Substitutions in an antibody Fv against a bacterial thioredoxin domain-containing protein

The target is a bacterial thioredoxin domain-containing protein: MSLNIGDKIPEFELYNHDKSKHSDKDYLGQKTMFVFMPFPFSSVCDKEICELRDYQDSFFKEDTNTVLITVGASPTNRAWSEHYKINFPILSDFWPHGEVAKRFGCFHDAAGISLRYTYITNEENVITEIIKSDEIGVERDFSEYSESFGI

The starting Fv, with VH and VL each numbered sequentially: VH: QVQLVESGGGVVRPGRSLRLSCAASGFTLSDDLMNWVRQAPGKGLEWVAYIIVSTDYKYYRDSVKGRFTISRDDSKNTLYLQMNSLRTEDTAVYYCARTHFEEDEDDDTFTFTDVWGLGTTVTVSS VL: DIVMTQSPLSLSVTPGEPASISCRSSQSLLIPFVPSLIDWYLQKPGHSPQLLIYLNSNRASGVPDRFSGSGSGTEYTLKISRVEAEDVGVYYCMQQLHSPFTFGQGTKLEIK

Co-folded model of the target and the binder:
């Protein structure tokens, strides 16, 4: 099951690291960048989350929210957020395991983790761009974000 | 206090339909994942289907997909399993089970399947 | 589907002696810094299953401390430090990492 440009994101309800529930409906009216990562505290995921943090003012100037989704449980995501001082949501796709990533089409069945896909949406939750890494162990090319947002 | 009670089992011929019910008490279905699990006579446990109640997302094992439908009625706090085109291989005791999601004050977030019904027997034979 | 293979399928234990039941998954259930989604259940004769261990190593409410779970990757173990007569029944492991959720075949524990 794979999503394409022009598709609406699937329905979901996930816990943020602060125990609040977030759903797909919470992002209507907002351009949003849904960033999937394999799991917290890996060297590649740590590098990517820090880059997203460091460039968040640039994304905000383009009126775009950042939301990160990973298979980490909420307490793990909170520890990760606190460690790197992250100020955007980190939603837990821990259980049912990877269920949201599967609906987006970015779950790696054999490894049991999310692929490194970013889905950028308009204010109607319609996908306008998808940024992919070639491999699980290879970070996304940050210049693709820069091109998408004119950074 | 927290309870699940199944009903609706019986003896039917192949190709017929049955609807199982699972009445919940002591909690509201709306926040849980609900499962159907079956056990054929003298055999082990086999997961059948689940529903994520908050999003109405449903997942089925391949052998029942297209024949079985999991659903709920929130006004009755009841889970259902509609079983169509029944086969002899569907003969089993059917359990409903709750998978609970909990966060505590110590920042632990865990899931566990802690409440099981007593089961209802379905026999499919000619 | 992930296949869960239990060993042994049957064991007979003298009361007061330890018992150990293993469960092997057809692929790894380990994700770094993510709790392993494996449960252990006991089904006593004539009863529905009851949860013993969740997330690999956590005892469910009311489960005696003689029960413990451990393991990583593809190898998981339930241990009973001192078997008692009330422990008779069939033990199942179950993974919830991938849908469909899958159980092991069961291990029947009997008293010698």
């Amino acid at each position: 099951m794979s999503l394409n440009i022009g598709d609406k994101i699937p329905e979901f309800e996930l816990y943020n690291h602060d125990k609040s529930k977030h759903s797909d409906k919470d992002y209507l009216g907002q351009k949003t960048m849904f960033v999937f990562m394999p799991f917290p505290f890996s060297s590649v995921c740590d590098k990517e989350i820090c880059e997203l943090r460091d460039y968040q003012d640039s994304f905000f100037k383009e009126d775009t929210n950042t939301v990160l989704i990973t298979v980490g449980a909420s307490p793990t995501n909170r520890a990760w957020s606190e460690h790197y001082k992250i100020n955007f949501p980190i939603l837990s796709d821990f259980w049912p395991h990877g269920e949201v990533a599967k609906r987006f089409g970015c779950f790696h069945d054999a490894a049991g983790i999310s692929l490194r896909y970013t889905y950028i949406t308009n204010e109607e939750n319609v996908i306008t761009e998808i940024i992919k890494s070639d491999e699980i162990g290879v970070e996304r090319d940050f210049s693709e974000y820069s091109e998408s947002f004119g950074i | 206090q927290v309870q699940l009670v199944e009903s609706g089992g019986g003896v039917v011929r192949p190709g017929r339909s049955l609807r199982l019910s699972c009445a919940a008490s002591g909690f509201t279905l709306s926040d849980d994942l609900m499962n159907w699990v079956r056990q054929a006579p003298g055999k082990g446990l086999e997961w059948v289907a689940y529903i994520i109640v908050s999003t109405d997302y449903k997942y089925y094992r391949d052998s029942v997909k297209g024949r079985f439908t999991i659903s709920r009625d929130d006004s009755k706090n009841t889970l259902y399993l509609q079983m169509n085109s029944l086969r002899t291989e569907d003969t089993a005791v059917y359990y409903c089970a709750r998978t609970h999601f909990e966060e505590d004050e110590d920042d632990d977030t865990f899931t566990f399947t802690d409440v099981w019904g007593l089961g209802t027997t379905v026999t499919v034979s000619s | 589907d992930i296949v869960m293979t239990q060993s042994p399928l049957s064991l007979s234990v003298t009361p007061g002696e330890p018992a150990s039941i293993s469960c092997r998954s057809s692929q790894s259930l380990l994700i770094p810094f993510v709790p392993s989604l494996i449960d252990w259940y006991l089904q006593k004769p004539g009863h529905s299953p009851q949860l013993l261990i969740y997330l690999n190593s956590n005892r469910a409410s009311g489960v005696p401390d003689r029960f413990s779970g451990s393991g990583s990757g593809t190898e998981y173990t339930l241990k009973i430090s001192r078997v008692e007569a009330e422990d008779v029944g069939v033990y199942y492991c179950m993974q919830q990492l991938h849908s469909p959720f899958t159980f092991g075949q069961g291990t029947k524990l009997e008293i010698k």

All structures and effects on binding here are computed predictions, not measurements.

Problem: Explain what S to R at VL position 99 does to predicted binding.

Solution: It enhances predicted binding, and this design becomes the reference, the best so far, on which further substitutions are made. The CDR-L3 serine only grazes target K102. Arginine forms a salt bridge with target E99, which presumably outweighs its closeness to the positive K102.

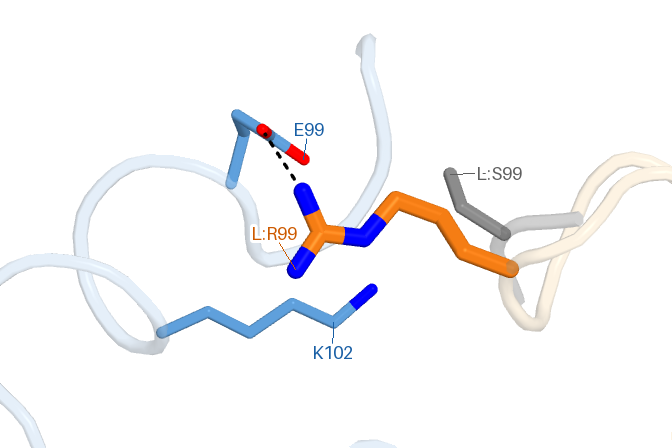
S to R at VL position 99 beside target E99 and K102, with the old side chain gray, the new one orange and target residues blue. The close-ups each come from a single predicted structure, whose polar contacts are dashed; some don't hold up in repeat predictions, and the text doesn't count them.

Problem: What would you expect D to T at VH position 31, with R to Y at VL position 99, to do to binding?

Solution: They are predicted to weaken it greatly, so the reference stays. Threonine in CDR-H1 gives up a salt bridge to target K21, and tyrosine gives up the one to target E99. Lost charge pairing is a likely cause, though neither substitution is tested alone.

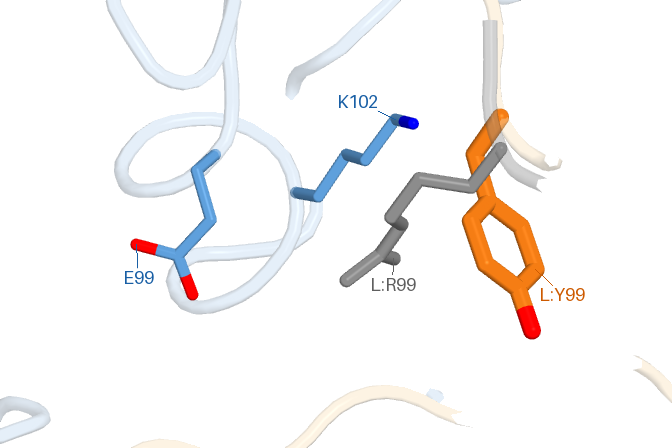
R to Y at VL position 99, with target E99 and K102.

Problem: Does Y to H at VH position 57 make the modelled binder stick better?

Solution: No, predicted binding stays roughly where it was, and tyrosine is kept. This CDR-H2 tyrosine lies against target E99 and R103 and hydrogen-bonds to the glutamate. Histidine touches and hydrogen-bonds to R103 alone, apparently an even trade.

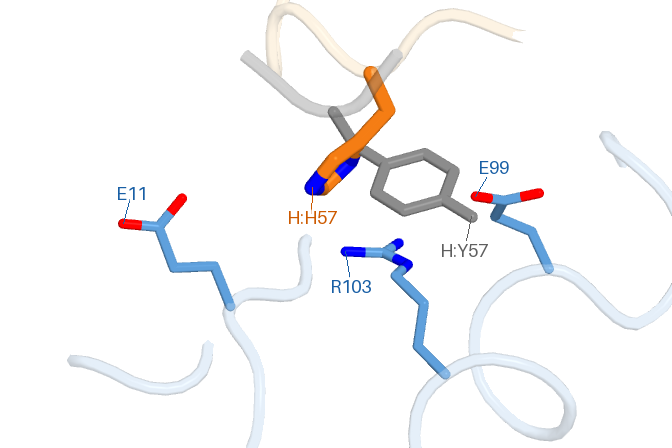
Y to H at VH position 57, with target E11, E99 and R103.

Problem: With Q to L at VL position 96 and H to N at VL position 98, is predicted binding tightened or loosened?

Solution: Tightened, by the look of the prediction, and both enter the reference. Leucine keeps glutamine's contact with target W95 while offering the ring a nonpolar partner. Histidine hydrogen-bonds to the backbone of target D109, whereas asparagine bonds to both K102 and D109. Either CDR-L3 change could supply the gain.

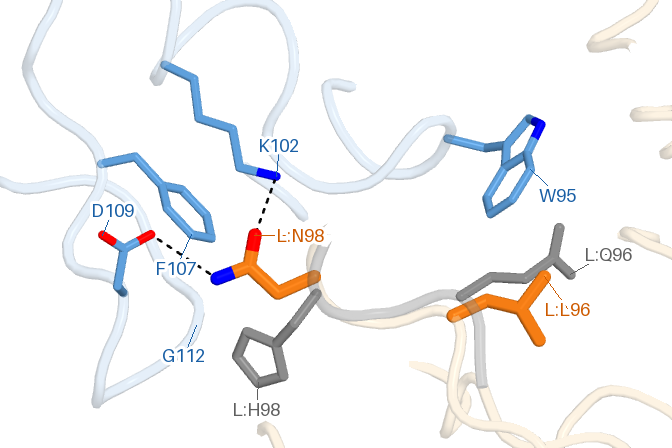
Q to L at VL position 96 and H to N at VL position 98, with target W95, K102 and D109.

Problem: Would L to K at VH position 33, with N to I at VL position 98, be a step backward?

Solution: Yes, predicted binding worsens sharply, and both are dropped. Lysine still lies against target W95 and P96, but brings a charge to a nonpolar patch. Isoleucine cannot make asparagine's hydrogen bonds to target K102 and D109. Both changes plausibly cost something.

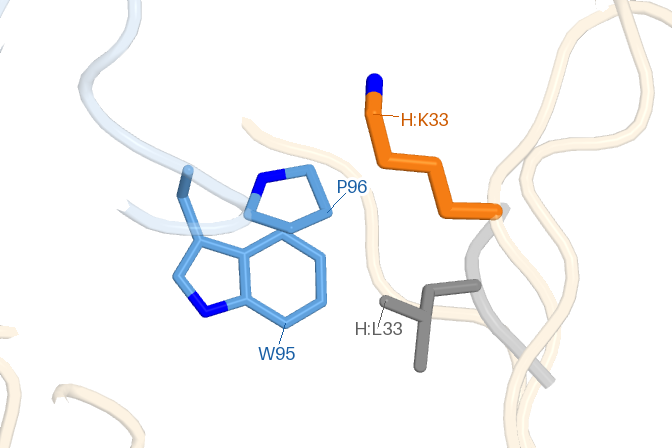
L to K at VH position 33, with target W95 and P96.

Problem: Does D to I at VH position 108 give better predicted affinity than the reference has?

Solution: No, predicted affinity is poorer, so aspartate stays. Neither side chain at this CDR-H3 position makes steady contact with the target, leaving the result unexplained by contacts.

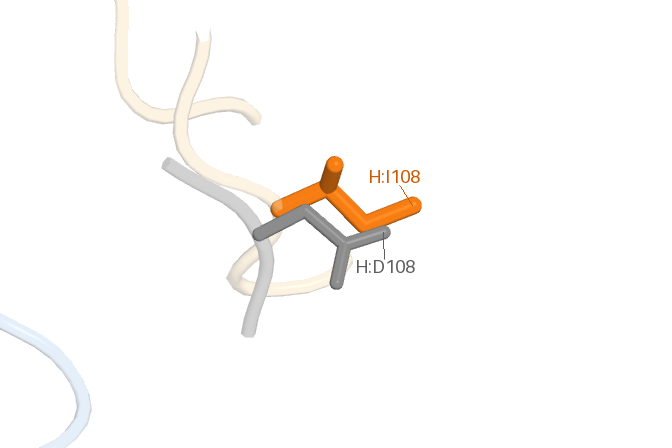
D to I at VH position 108, with no target residue near enough to draw.

Problem: Explain what Y to D at VH position 57, with P to A at VL position 35, does to predicted binding.

Solution: The pair impairs predicted binding and is set aside. Aspartate gains a salt bridge to target R103 but loses tyrosine's contact with target E99. Alanine in CDR-L1 still touches target F94, as proline does. Lost aromatic surface or a more flexible loop might outweigh the new charge pair.

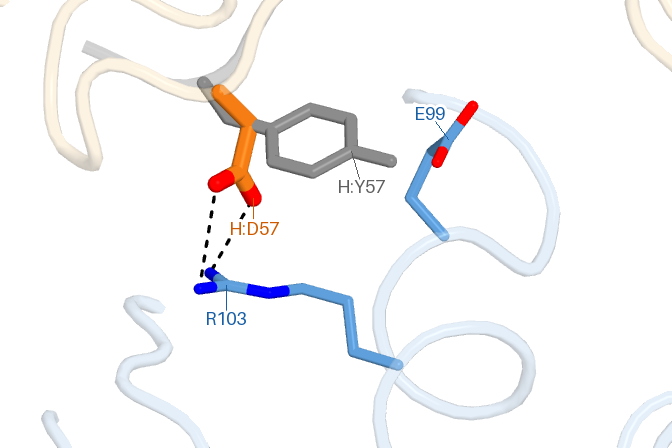
Y to D at VH position 57, with target E99 and R103.

Problem: What would you expect Y to R at VH position 50, with E to Y at VH position 103, to do to binding?

Solution: They are predicted to weaken it severely, and neither is kept. Arginine loses the hydrogen bond to target E99 and only brushes W95 and P96. In CDR-H3, glutamate's hydrogen bonds to target S74 give way to tyrosine's contacts with K19, P75 and R78. The salt bridge from VH D107 to target R78 also disappears, and the new contacts seemingly fail to compensate.

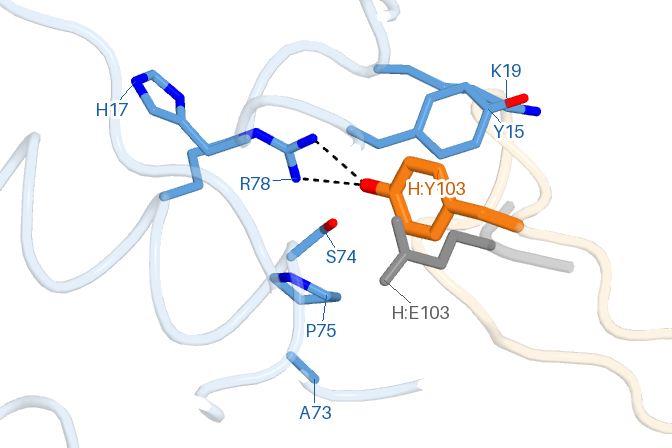
E to Y at VH position 103, with target K19, S74, P75 and R78.

Problem: In your view, does D to S at VH position 104 make the modelled binder stick better?

Solution: No, predicted binding stays about level, and the reference stands. Both residues hydrogen-bond to target K19 through their backbone, which may explain why the side chain matters little.

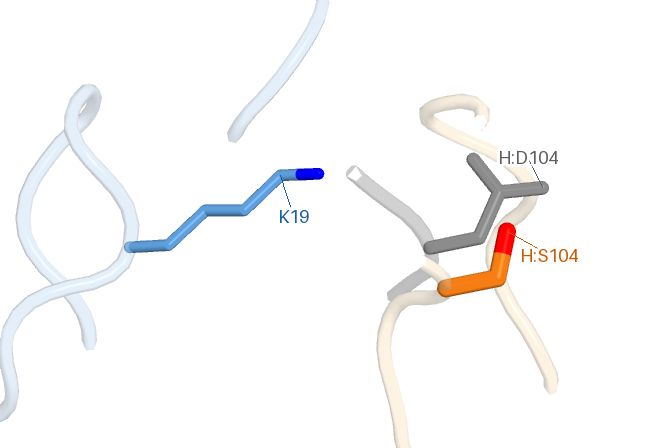
D to S at VH position 104, with target K19.

Problem: With E to D at VH position 105, is predicted binding tightened or loosened?

Solution: Seemingly neither, in the prediction, so glutamate remains. Both acids only skim target K19, and shortening the side chain preserves the charge.

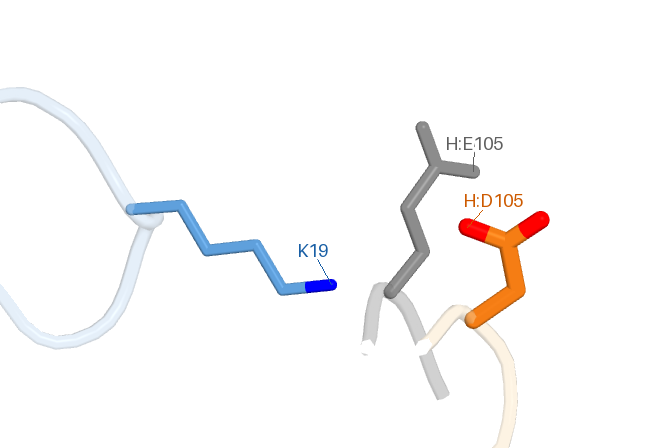
E to D at VH position 105, with target K19.

Problem: Would D to Y at VH position 107, with P to H at VL position 35, be a step backward?

Solution: Yes, predicted binding is far worse, and the pair is discarded. Tyrosine rests on target P75 and R78 but cannot replace aspartate's salt bridge to R78. Histidine loses proline's contact with target F94, while nearby CDR-L1 contacts with target V71, T76 and I113 also go, suggesting a shifted loop.

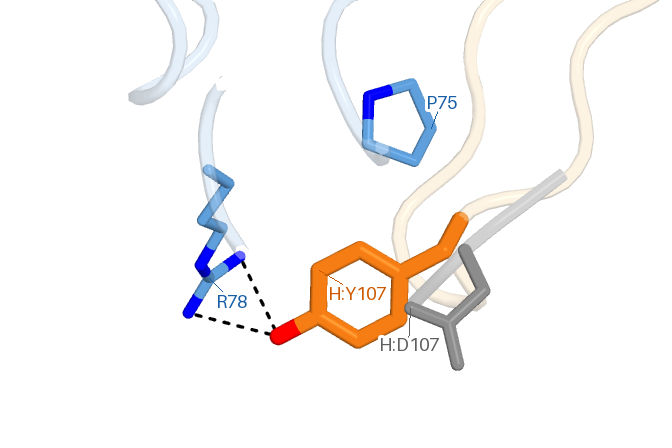
D to Y at VH position 107, with target P75 and R78.

Problem: Does T to W at VH position 111 give better predicted affinity than the reference has?

Solution: No, predicted affinity is much poorer, and threonine stays. Threonine sits against target W95. Tryptophan keeps that contact, hydrogen-bonds to the W95 backbone and reaches target Y15. However, VH F101 comes away from target F94 and W95, so the bulky ring may disrupt neighboring packing.

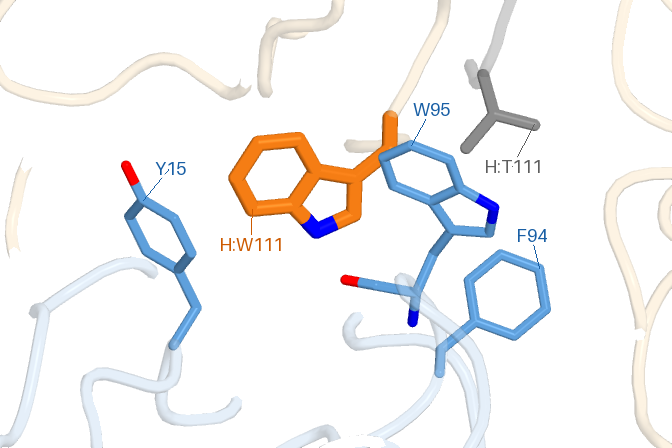
T to W at VH position 111, with target Y15, F94 and W95.

Problem: Explain what T to I at VH position 111, with R to G at VL position 99, does to predicted binding.

Solution: The pair impairs predicted binding, leaving the reference unchanged. Isoleucine touches target F94 as well as W95, but glycine forfeits the salt bridge to target E99 and may loosen CDR-L3. Their separate effects are unknown.

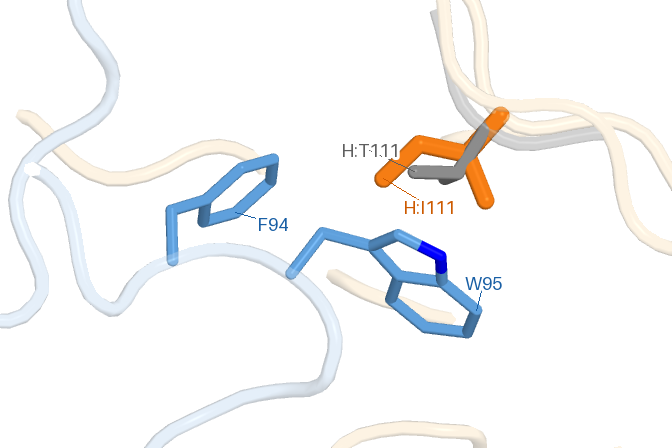
T to I at VH position 111, with target F94 and W95.

Problem: What would you expect L to F at VL position 97, with R to S at VL position 99, to do to binding?

Solution: They are predicted to strengthen it, and both enter the reference. Leucine contacts target H97, whereas phenylalanine lies on the target loop at A111 and G112. Serine surrenders the salt bridge to target E99 but removes a positive charge beside K102. Meanwhile, VH D108 replaces VH D107 as the partner of target R78. Since arginine earlier outperforms serine on its own, phenylalanine may drive the gain, but no design isolates it.

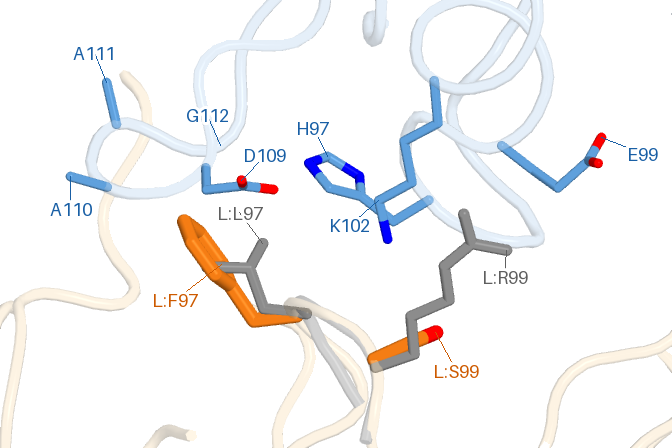
L to F at VL position 97 and R to S at VL position 99, with target H97, E99, K102, A111 and G112.

Problem: Do D to E at VH position 31 and S to R at VH position 54 make the modelled binder stick better?

Solution: No, they make predicted binding worse and are not retained. Glutamate preserves the salt bridge to target K21. Arginine pairs with target E13, which serine hardly reaches, but also approaches the positive K21. That repulsion may offset the new attraction.

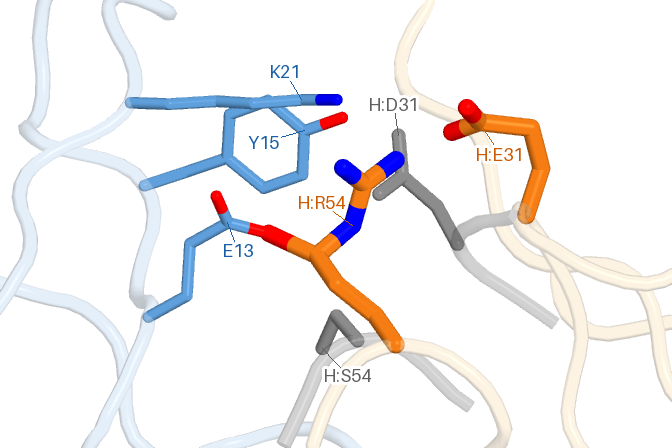
D to E at VH position 31 and S to R at VH position 54, with target E13, Y15 and K21.

Problem: With L to F at VL position 37 and F to Y at VL position 101, is predicted binding tightened or loosened?

Solution: Apparently neither, as computed, so the reference holds. Phenylalanine at VL 37 meets the same target residues as leucine: F94, W95 and H97. Tyrosine at VL 101 touches W95 more lightly than phenylalanine does. Both may be tolerated, or their effects may cancel.

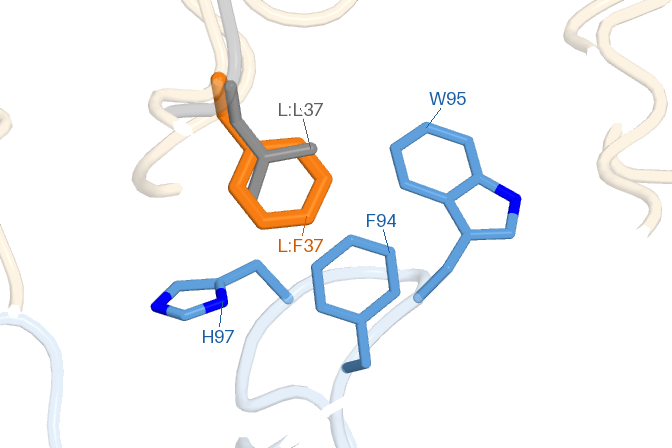
L to F at VL position 37, with target F94, W95 and H97.

The best design overall is: VH: QVQLVESGGGVVRPGRSLRLSCAASGFTLSDDLMNWVRQAPGKGLEWVAYIIVSTDYKYYRDSVKGRFTISRDDSKNTLYLQMNSLRTEDTAVYYCARTHFEEDEDDDTFTFTDVWGLGTTVTVSS VL: DIVMTQSPLSLSVTPGEPASISCRSSQSLLIPFVPSLIDWYLQKPGHSPQLLIYLNSNRASGVPDRFSGSGSGTEYTLKISRVEAEDVGVYYCMQLFNSPFTFGQGTKLEIK

Its predicted binding is far better than the starting design's, and its interface is modelled with confidence. It carries Q to L at position 96, L to F at position 97 and H to N at position 98, all in VL, while VL position 99 is back to serine.

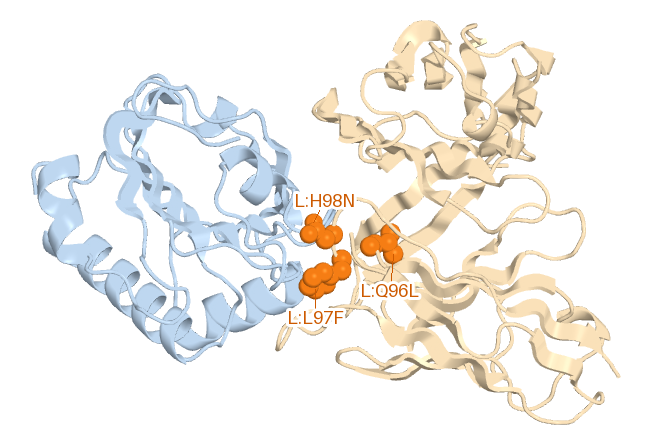
The whole final complex, with the target pale blue, the binder pale orange and side chains that differ from the start as orange spheres.

The predictions favor a nonpolar cover over target F94, W95 and P96, supplied by VH L33, I52, F101 and F112 and by VL V34, P35, L37, L96 and F101. Beside it, they favor an aromatic ring at VL 97 against target A111 and G112, and a hydrogen-bonding asparagine at VL 98 for target K102 and D109. Arginine at VL 99 helps in one setting but is not essential.

Around this patch, the favored designs keep acids at VH 31 for target K21, VH 103 for target S74, and VH 107 and 108 near target R78, along with an aromatic side chain at VH 57. The predictions argue against tryptophan at VH 111 and isoleucine at VH 108. Less certainly, because the evidence comes from paired substitutions, they discourage positive charges at VH 33, 50 and 54 and replacing VL P35.